The target is a carrier domain-containing protein from Actinomycetes, possibly just one domain of it: MTTMDLTDETAARVVDILSGVLGTTPAALAEEPLLGTYKWDSLSTLEALVALEGEFGIEIDLRALHSQRTAVDLVELVRAAHDGR

The starting design is a 75-residue minibinder: MSSREILREYREKFLEIARNFKKEVEKIPEDDLELIREARRELLEEMLDIVDEVENPSIAESLVDFAIEIYEALQ

The predicted pose of the binder on its target:
């Protein structure tokens, strides 16, 4: 649970976006995916929302996005929204 | 340019305005509540002035909703 597998294309794309929003690197975020380690506040959530919706062509519920605890959870949220298309 | 791309560009512009607002508010003493409240009002007015430039009603409505989300995120 302490690391993410970035060979998954969706995970890699989400981690690239999140690391930029959180002011860290993809490698660091993959090693420590707990969002509470970073500045995951209301504005960061809106930044992530716009970027993820644009990257994947999906609609994400803001409250669902904000309530997630880890980058792994965010990947699964994106995956579920993308599959429902 | 598609409607989705237009909306994204405007939302990115609003996020930039919000980042600048945060920098400005950091200069205001935490106990100067009236000046902070005035700054928040100016933030919302700036975003809504931009919405007035948008002719597509669906995009304008989405931008108003987003402006309110930013306003509430920065309270």
């Amino acid at each position: 649970m302490t690391t993410m597998d970035l060979t998954d294309e969706t995970a890699a794309r989400v981690v690239d976006i999140l690391s930029g929003v959180l002011g860290t690197t993809p490698a660091a975020l993959a090693e420590e995916p707990l969002l509470g380690t970073y500045k995951w506040d209301s504005l960061s959530t809106l930044e992530a929302l716009v970027a993820l919706e644009g990257e994947f062509g999906i609609e994400i519920d803001l409250r669902a996005l904000h309530s997630q605890r880890t980058a792994v959870d965010l990947v699964e949220l994106v995956r579920a929204a993308h599959d429902g298309r | 340019m598609s409607s989705r791309e237009i909306l994204r560009e405007y939302r990115e512009k609003f996020l930039e305005i919000a980042r600048n607002f945060k920098k400005e508010v950091e200069k205001i003493p935490e106990d100067d509540l009236e000046l902070i409240r005035e700054a928040r009002r100016e933030l919302l007015e700036e975003m809504l002035d931009i919405v007035d430039e948008v002719e597509n009603p669906s995009i304008a409505e989405s931008l108003v909703d987003f402006a309110i989300e930013i306003y509430e995120a920065l309270q």

The site is mostly helical. Target L43, L46, L49, V50 and L62 form a hydrophobic patch, bordered by acidic E47, E53 and E59 and by S42, R63 and H66. At the start, the binder covers the patch with L15 and K22 from helix 1 and F66 and E69 from helix 3. Its R11 and R19 form salt bridges to target E53 and E47, respectively.

All structures and outcomes here are computed rather than measured. Each trial mutates the reference, meaning the best design so far, and is compared with it.

## Trial 1: R8Q

R8Q on the binder raises predicted binding over the reference. On helix 1, R8 only grazes target V50 and G54, whereas Q8 rests against V50 and hydrogen-bonds to its backbone. The shorter amide probably suits this exposed stretch of backbone. Q8 is carried forward.

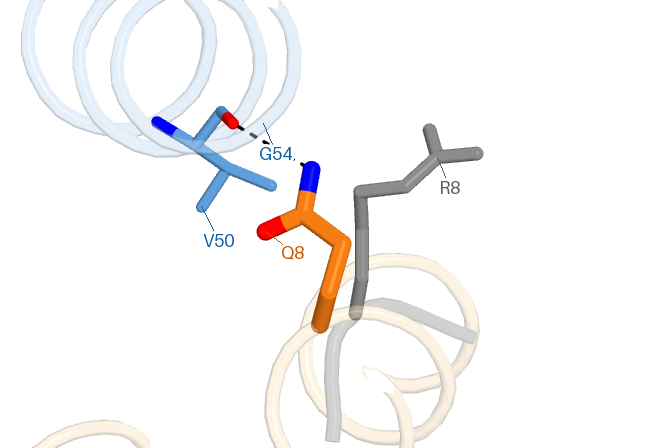
R8Q beside target V50 and G54, with the old side chain gray, the new one orange and target residues blue. These views use one predicted model apiece and draw its polar contacts as dashes; the text goes by what most predictions agree on, which may be fewer bonds.

## Trial 2: R4L, R11K, A18L, E69K

If these four mutations were made, binding would be expected to suffer badly. In the reference, binder R4 touches target G57 and hydrogen-bonds to the I58 backbone, R11 pairs with target E53, A18 skims target L43, and E69 lies against target L46 and L62. The variant cannot be placed reliably, and no single mutation can be blamed.

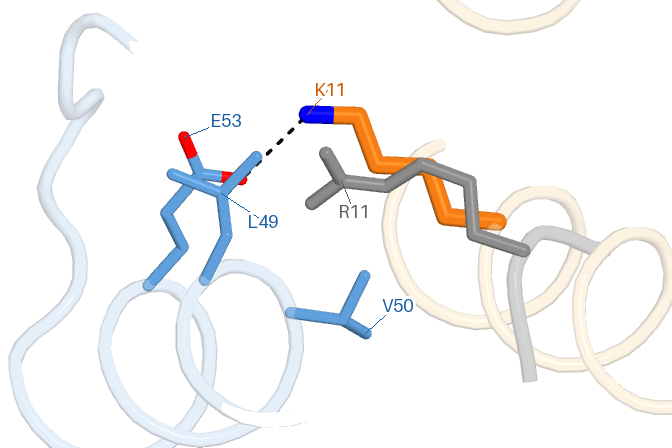
R11K with target L49, V50 and E53.

## Trial 3: I70A

I70A is predicted to be strongly unfavorable for binding. I70, on helix 3, only brushes target L46, yet alanine leaves the binder without a dependable pose. So light a contact hardly explains the loss; isoleucine may also support the binder's own helix packing.

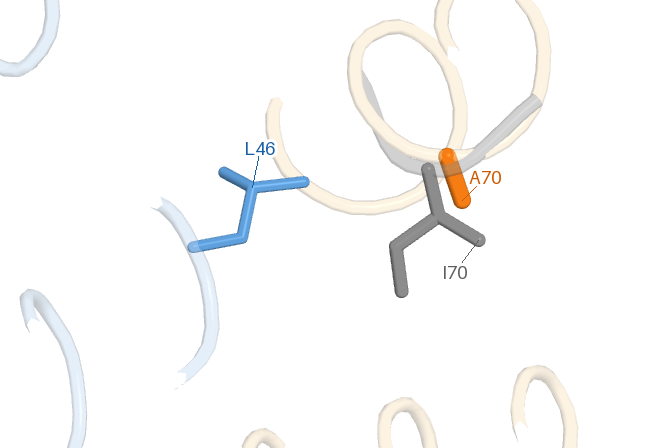
I70A laid onto the earlier pose, near target L46.

## Trial 4: I59V, A73L

With I59V and A73L, both on helix 3, predicted binding rises far above the reference. A73 touches target S42 and L43, while the longer L73 keeps S42 and reaches target L62 and H66. Binder F66 also moves from target V50 to L49. Position 59 makes no lasting contact either way, so extra nonpolar coverage by leucine is the likelier cause, though this trial cannot separate the two. Both are kept.

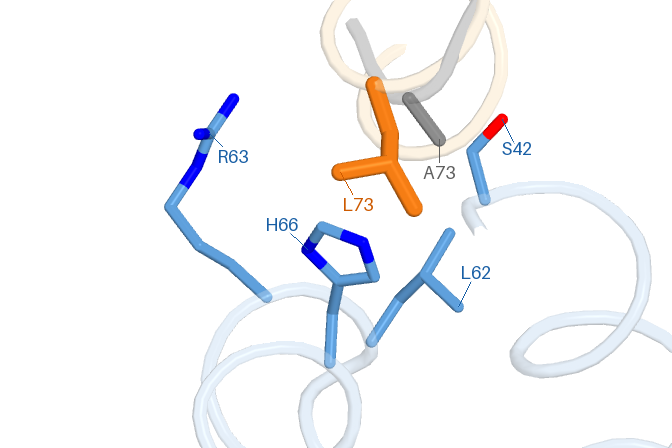
A73L with target S42, L62, R63 and H66, the old binder laid onto the new pose.

## Trial 5: R11N

Making R11N would severely compromise predicted binding. R11 lies along target E53 and forms a salt bridge with it; with asparagine, no trustworthy pose emerges. A short, neutral side chain probably lacks both the reach and the charge to engage this glutamate.

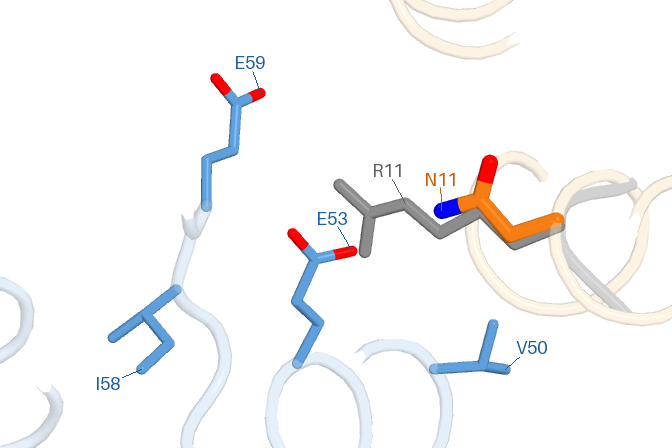
R11N laid onto the earlier pose, with target V50, E53, I58 and E59.

## Trial 6: Q8V

Q8V is highly unfavorable for modelled binding. Q8 hydrogen-bonds to the backbone of target V50 and touches G54, while V8 holds no consistent contact. Binder E69 also leaves target L62. Valine's side chain cannot donate a hydrogen bond, which supports the idea that glutamine's amide matters here.

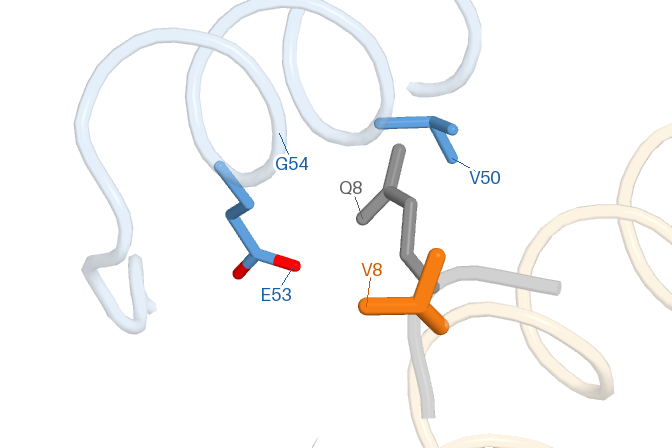
Q8V with target V50, E53 and G54.

## Trial 7: R19M, L74F

R19M with L74F puts predicted binding far below the reference. The salt bridge from R19 to target E47 disappears, as does the contact between the binder's loop residue 74 and target S42. The binder adopts a different pose in which neither new residue steadily meets the target. Losing the charge pair may contribute, but the effects are entangled.

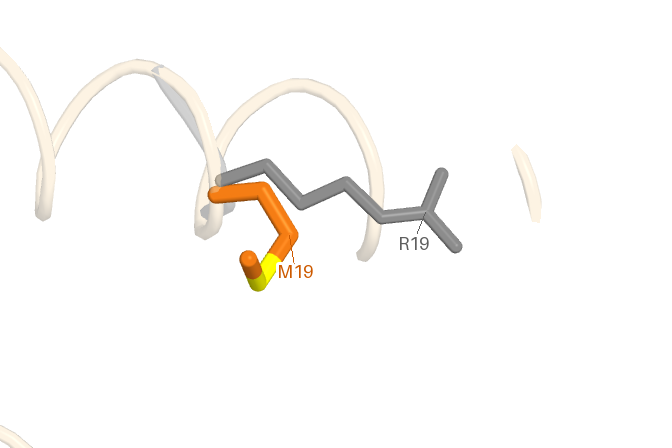
R19M, the old binder laid onto the new pose, with no target residue close enough to draw.

## Trial 8: R4N, L15V, K22P, E72D

If these mutations were made, binding would be expected to weaken greatly. N4 loses target G57, V15 keeps target L46 and V50 but loses E47, and P22 scarcely reaches target L43. The hydrogen bond from binder Q8 goes too. New contacts, including a salt bridge from D72 to target R63, do not compensate. Proline interrupts helical hydrogen bonding and may distort helix 1, though it is only one suspect.

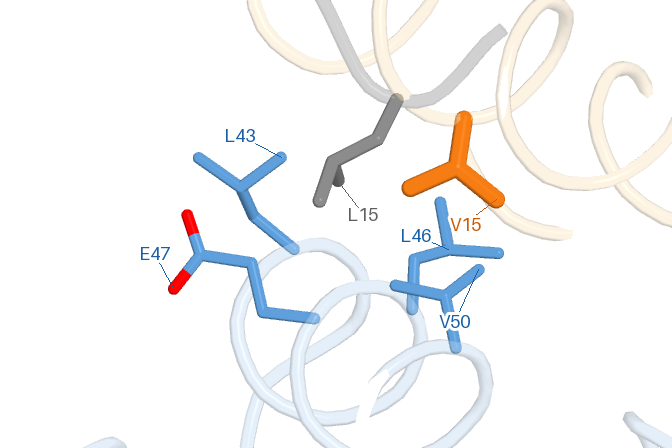
L15V with target L43, L46, E47 and V50.

## Trial 9: L15I, K22M

L15I with K22M is predicted to be very unfavorable. Like valine, I15 retains target L46 and V50 but gives up E47, and M22 loses lysine's contact with target L43. Binder L73 and L74 pick up target L46 without rescuing the result. Branching next to the backbone may fit poorly at position 15, but neither substitution there is tested alone.

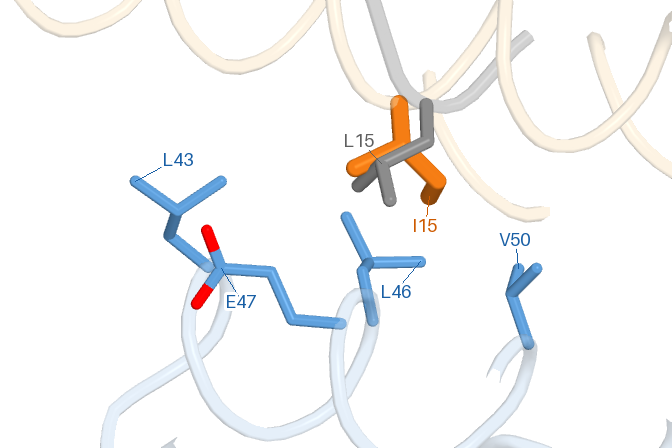
L15I with target L43, L46, E47 and V50.

## Trial 10: E12S, I70N, E72D, L73I

These four mutations send predicted binding sharply down from the reference. Beforehand, binder E12 and E72 only skim target V50 and R63, while I70 sits on target L46 and L73 spans target S42, L62 and H66. The variant has no reliable pose. A polar residue at 70 and a reshaped one at 73 are both plausible causes.

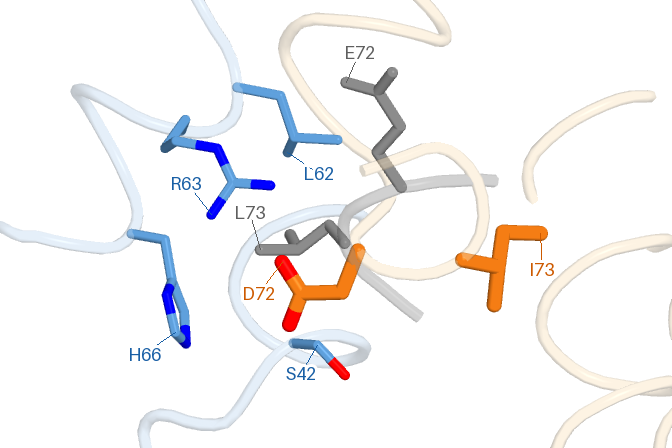
L73I and E72D laid onto the earlier pose, with target S42, L62, R63 and H66.

## Trial 11: R19Y

Making R19Y alone would greatly impair modelled binding. The salt bridge to target E47 is lost, tyrosine finds no stable partner, and the pose shifts. In this reference, arginine seems to help hold helix 1 in position.

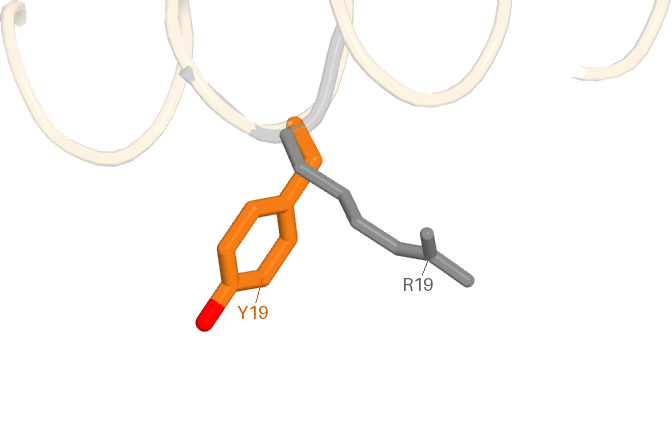
R19Y, the old binder laid onto the new pose, with no target residue near enough to show.

## Trial 12: L7K, N20E

L7K with N20E is favorable for predicted binding. L7 hardly meets target E59, whereas K7 forms a salt bridge with it, giving helix 1 another positive charge against the acidic border. Binder F66 replaces E69 against target L62, and the backbone of binder L73 gains a hydrogen bond to target S42. Position 20 has no steady contact before or after, so the new bridge is the more direct, though unproven, explanation. Both mutations join the reference.

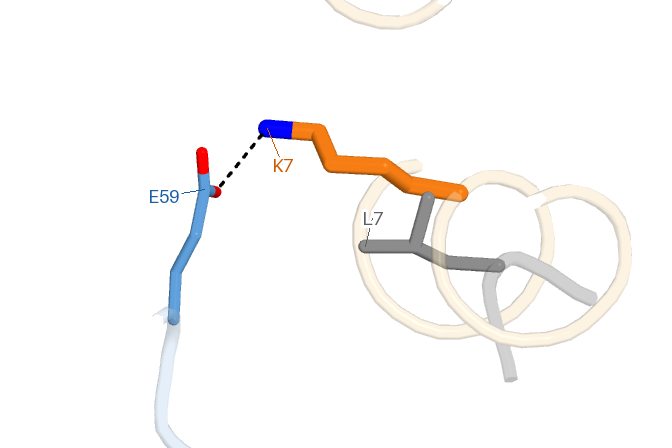
L7K with target E59.

## Trial 13: E69Q

E69Q leaves predicted binding about level with the reference. On helix 3, E69 sits near the like charge of target D61. Glutamine removes that repulsion, touches target L62 and hydrogen-bonds to the R63 backbone. These better-looking contacts do not explain the flat result, and E69 stays.

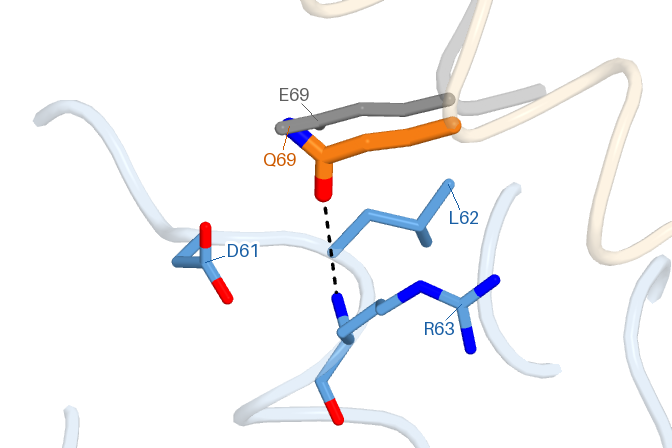
E69Q with target D61, L62 and R63.

## Trial 14: L15F, F66L

If L15F and F66L were made, predicted binding would fall steeply. F15 gains target L43 but loses V50, and binder R19 loses its bridge to target E47. Where F66 covers target L46, L49 and L62, the smaller L66 only grazes the last two. The swap preserves overall composition, which suggests that the placement of hydrophobic bulk matters.

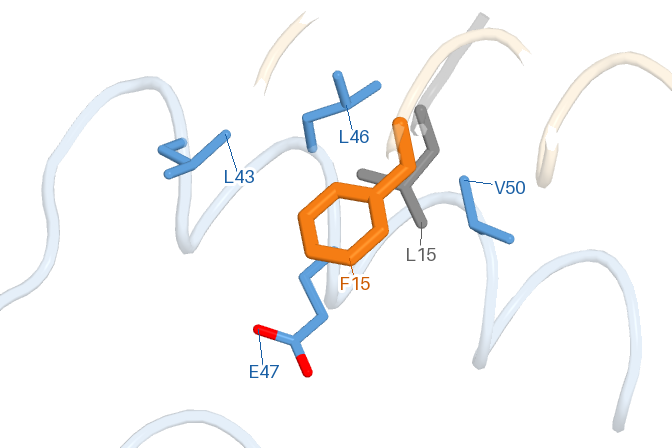
L15F with target L43, L46, E47 and V50.

## Trial 15: R19Y, E72I

R19Y with E72I is computed to be strongly unfavorable. This time Y19 lies against target L43 and E47 and hydrogen-bonds to E47, replacing arginine's salt bridge. On helix 3, E72 pairs with target R63 in the current reference, and I72 loses that contact. Giving up two charge pairs may cost more than tyrosine returns.

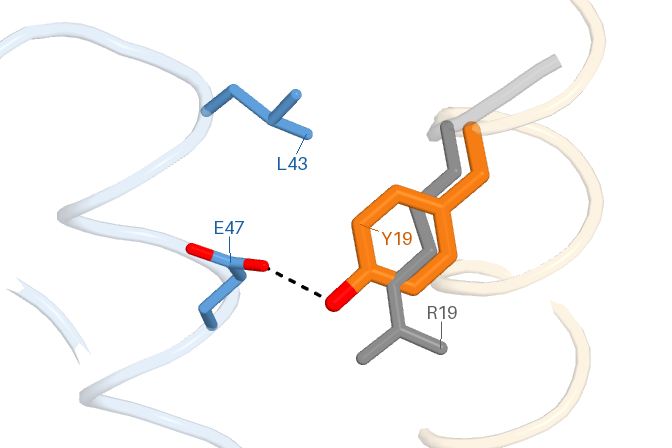
R19Y with target L43 and E47.

## Trial 16: L73A

L73A lowers predicted binding relative to the reference. Alanine falls back to target S42 and L43, giving up L62, H66 and the hydrogen bond to S42. The pose shifts, and binder K7 loses its bridge to target E59. Because binder V59 remains, this reversal shows that leucine contributes in its own right, probably through its reach.

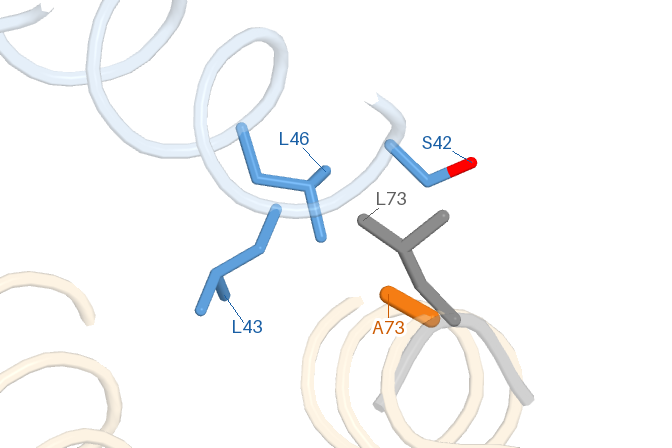
L73A with target S42, L43 and L46, the old binder laid onto the new pose.

## Trial 17: R4K, R19E, F66A, E72A

With these mutations, binding would be expected to deteriorate severely. R4 only brushes target G57, but E19 puts a negative charge where arginine pairs with target E47, A66 removes the ring covering the hydrophobic patch, and A72 cannot pair with target R63. No convincing pose results, and the individual costs remain unknown.

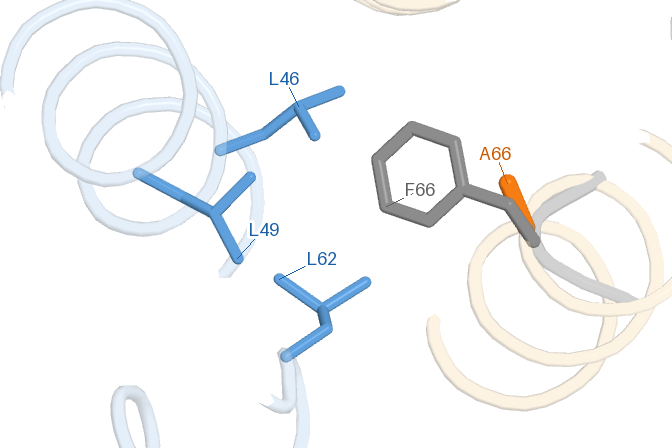
F66A laid onto the earlier pose, with target L46, L49 and L62.

## Trial 18: R11K, I36L, D49R, L74F

This combination is favorable for predicted binding. K11 preserves the salt bridge to target E53. L74 touches only target S42, whereas F74 spreads over S42, L43 and L46, and binder R4 gains target I58 and E59. Binder positions 36 and 49, on helix 2, have no lasting target contact before or after.

The ring's wider coverage is a plausible cause, although it is not isolated. Notice that R11K and L74F both appear in earlier losing combinations, so a poor result for a group need not apply to each member. All four are carried forward.

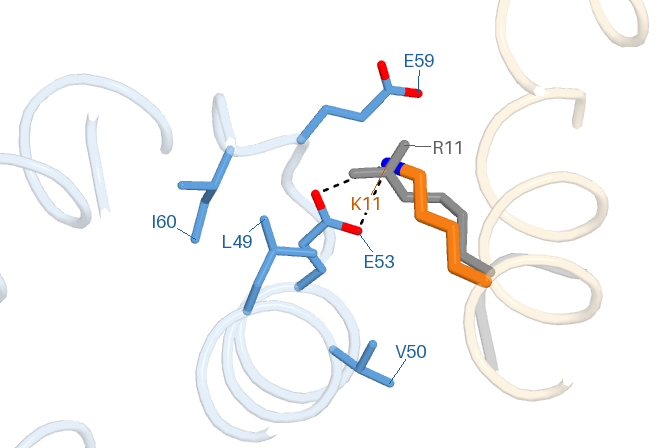
R11K with target L49, V50, E53, E59 and I60.

## Trial 19: R19Y, E72D

R19Y with E72D keeps predicted binding roughly flat against the reference. Y19 again trades the salt bridge for contact with target L43 and E47 and a hydrogen bond to E47. The shorter D72 loses the bridge to target R63 and scarcely reaches it. The contacts do not settle why tyrosine is tolerated now, though the rest of the interface may hold the pose better. Neither mutation is kept.

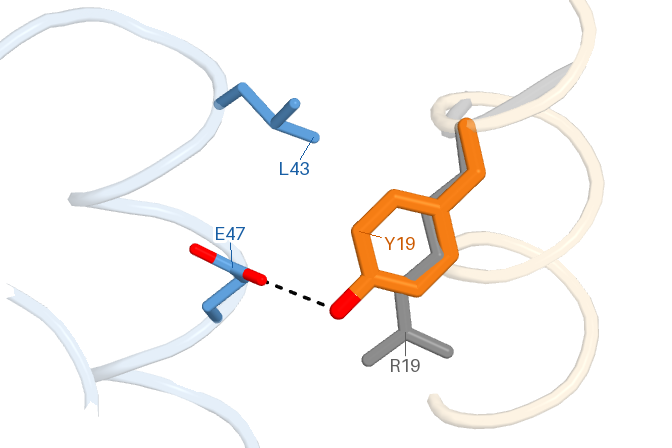
R19Y beside target L43 and E47.

## What the target wants

The best design comes from trial 18 and is predicted to bind far better than the start, with a confidently modelled interface. It carries L7K, R8Q, R11K, N20E, I36L, D49R, I59V, A73L and L74F.

Its sequence is: MSSREIKQEYKEKFLEIAREFKKEVEKIPEDDLELLREARRELLEEMLRIVDEVENPSVAESLVDFAIEIYELFQ

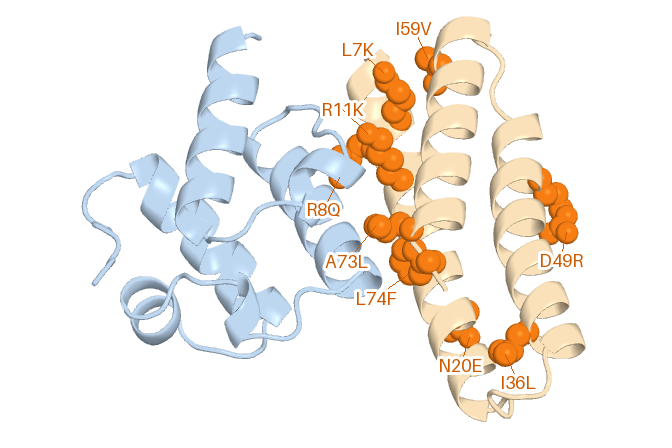
The final complex, with the target pale blue, the binder pale orange and side chains that differ from the start as orange spheres.

The predictions favor a closely fitted hydrophobic center. Binder L15 covers target L46 and V50, F66 covers target L46, L49 and L62, and I70 adds to the contact with target L46. Leucine at 73 extends the interface to target L62 and H66, and phenylalanine at 74 can cover target S42, L43 and L46.

Around that center, they favor long, positive side chains at binder positions 7, 11 and 19, facing target E59, E53 and E47. Either lysine or arginine serves at 11, while tyrosine at 19 is tolerated in only one setting. Glutamine at 8 supplies a hydrogen bond to the backbone of target V50, and glutamate at 72 pairs with target R63, although that bridge appears dispensable in at least one combination.

The predictions argue against alanine at 70 or 73, valine at 8, and a short neutral residue at 11. With less certainty, because the mutations come in groups, they also disfavor reshaping L15, shrinking F66, reversing the charge at 19 and placing proline within helix 1.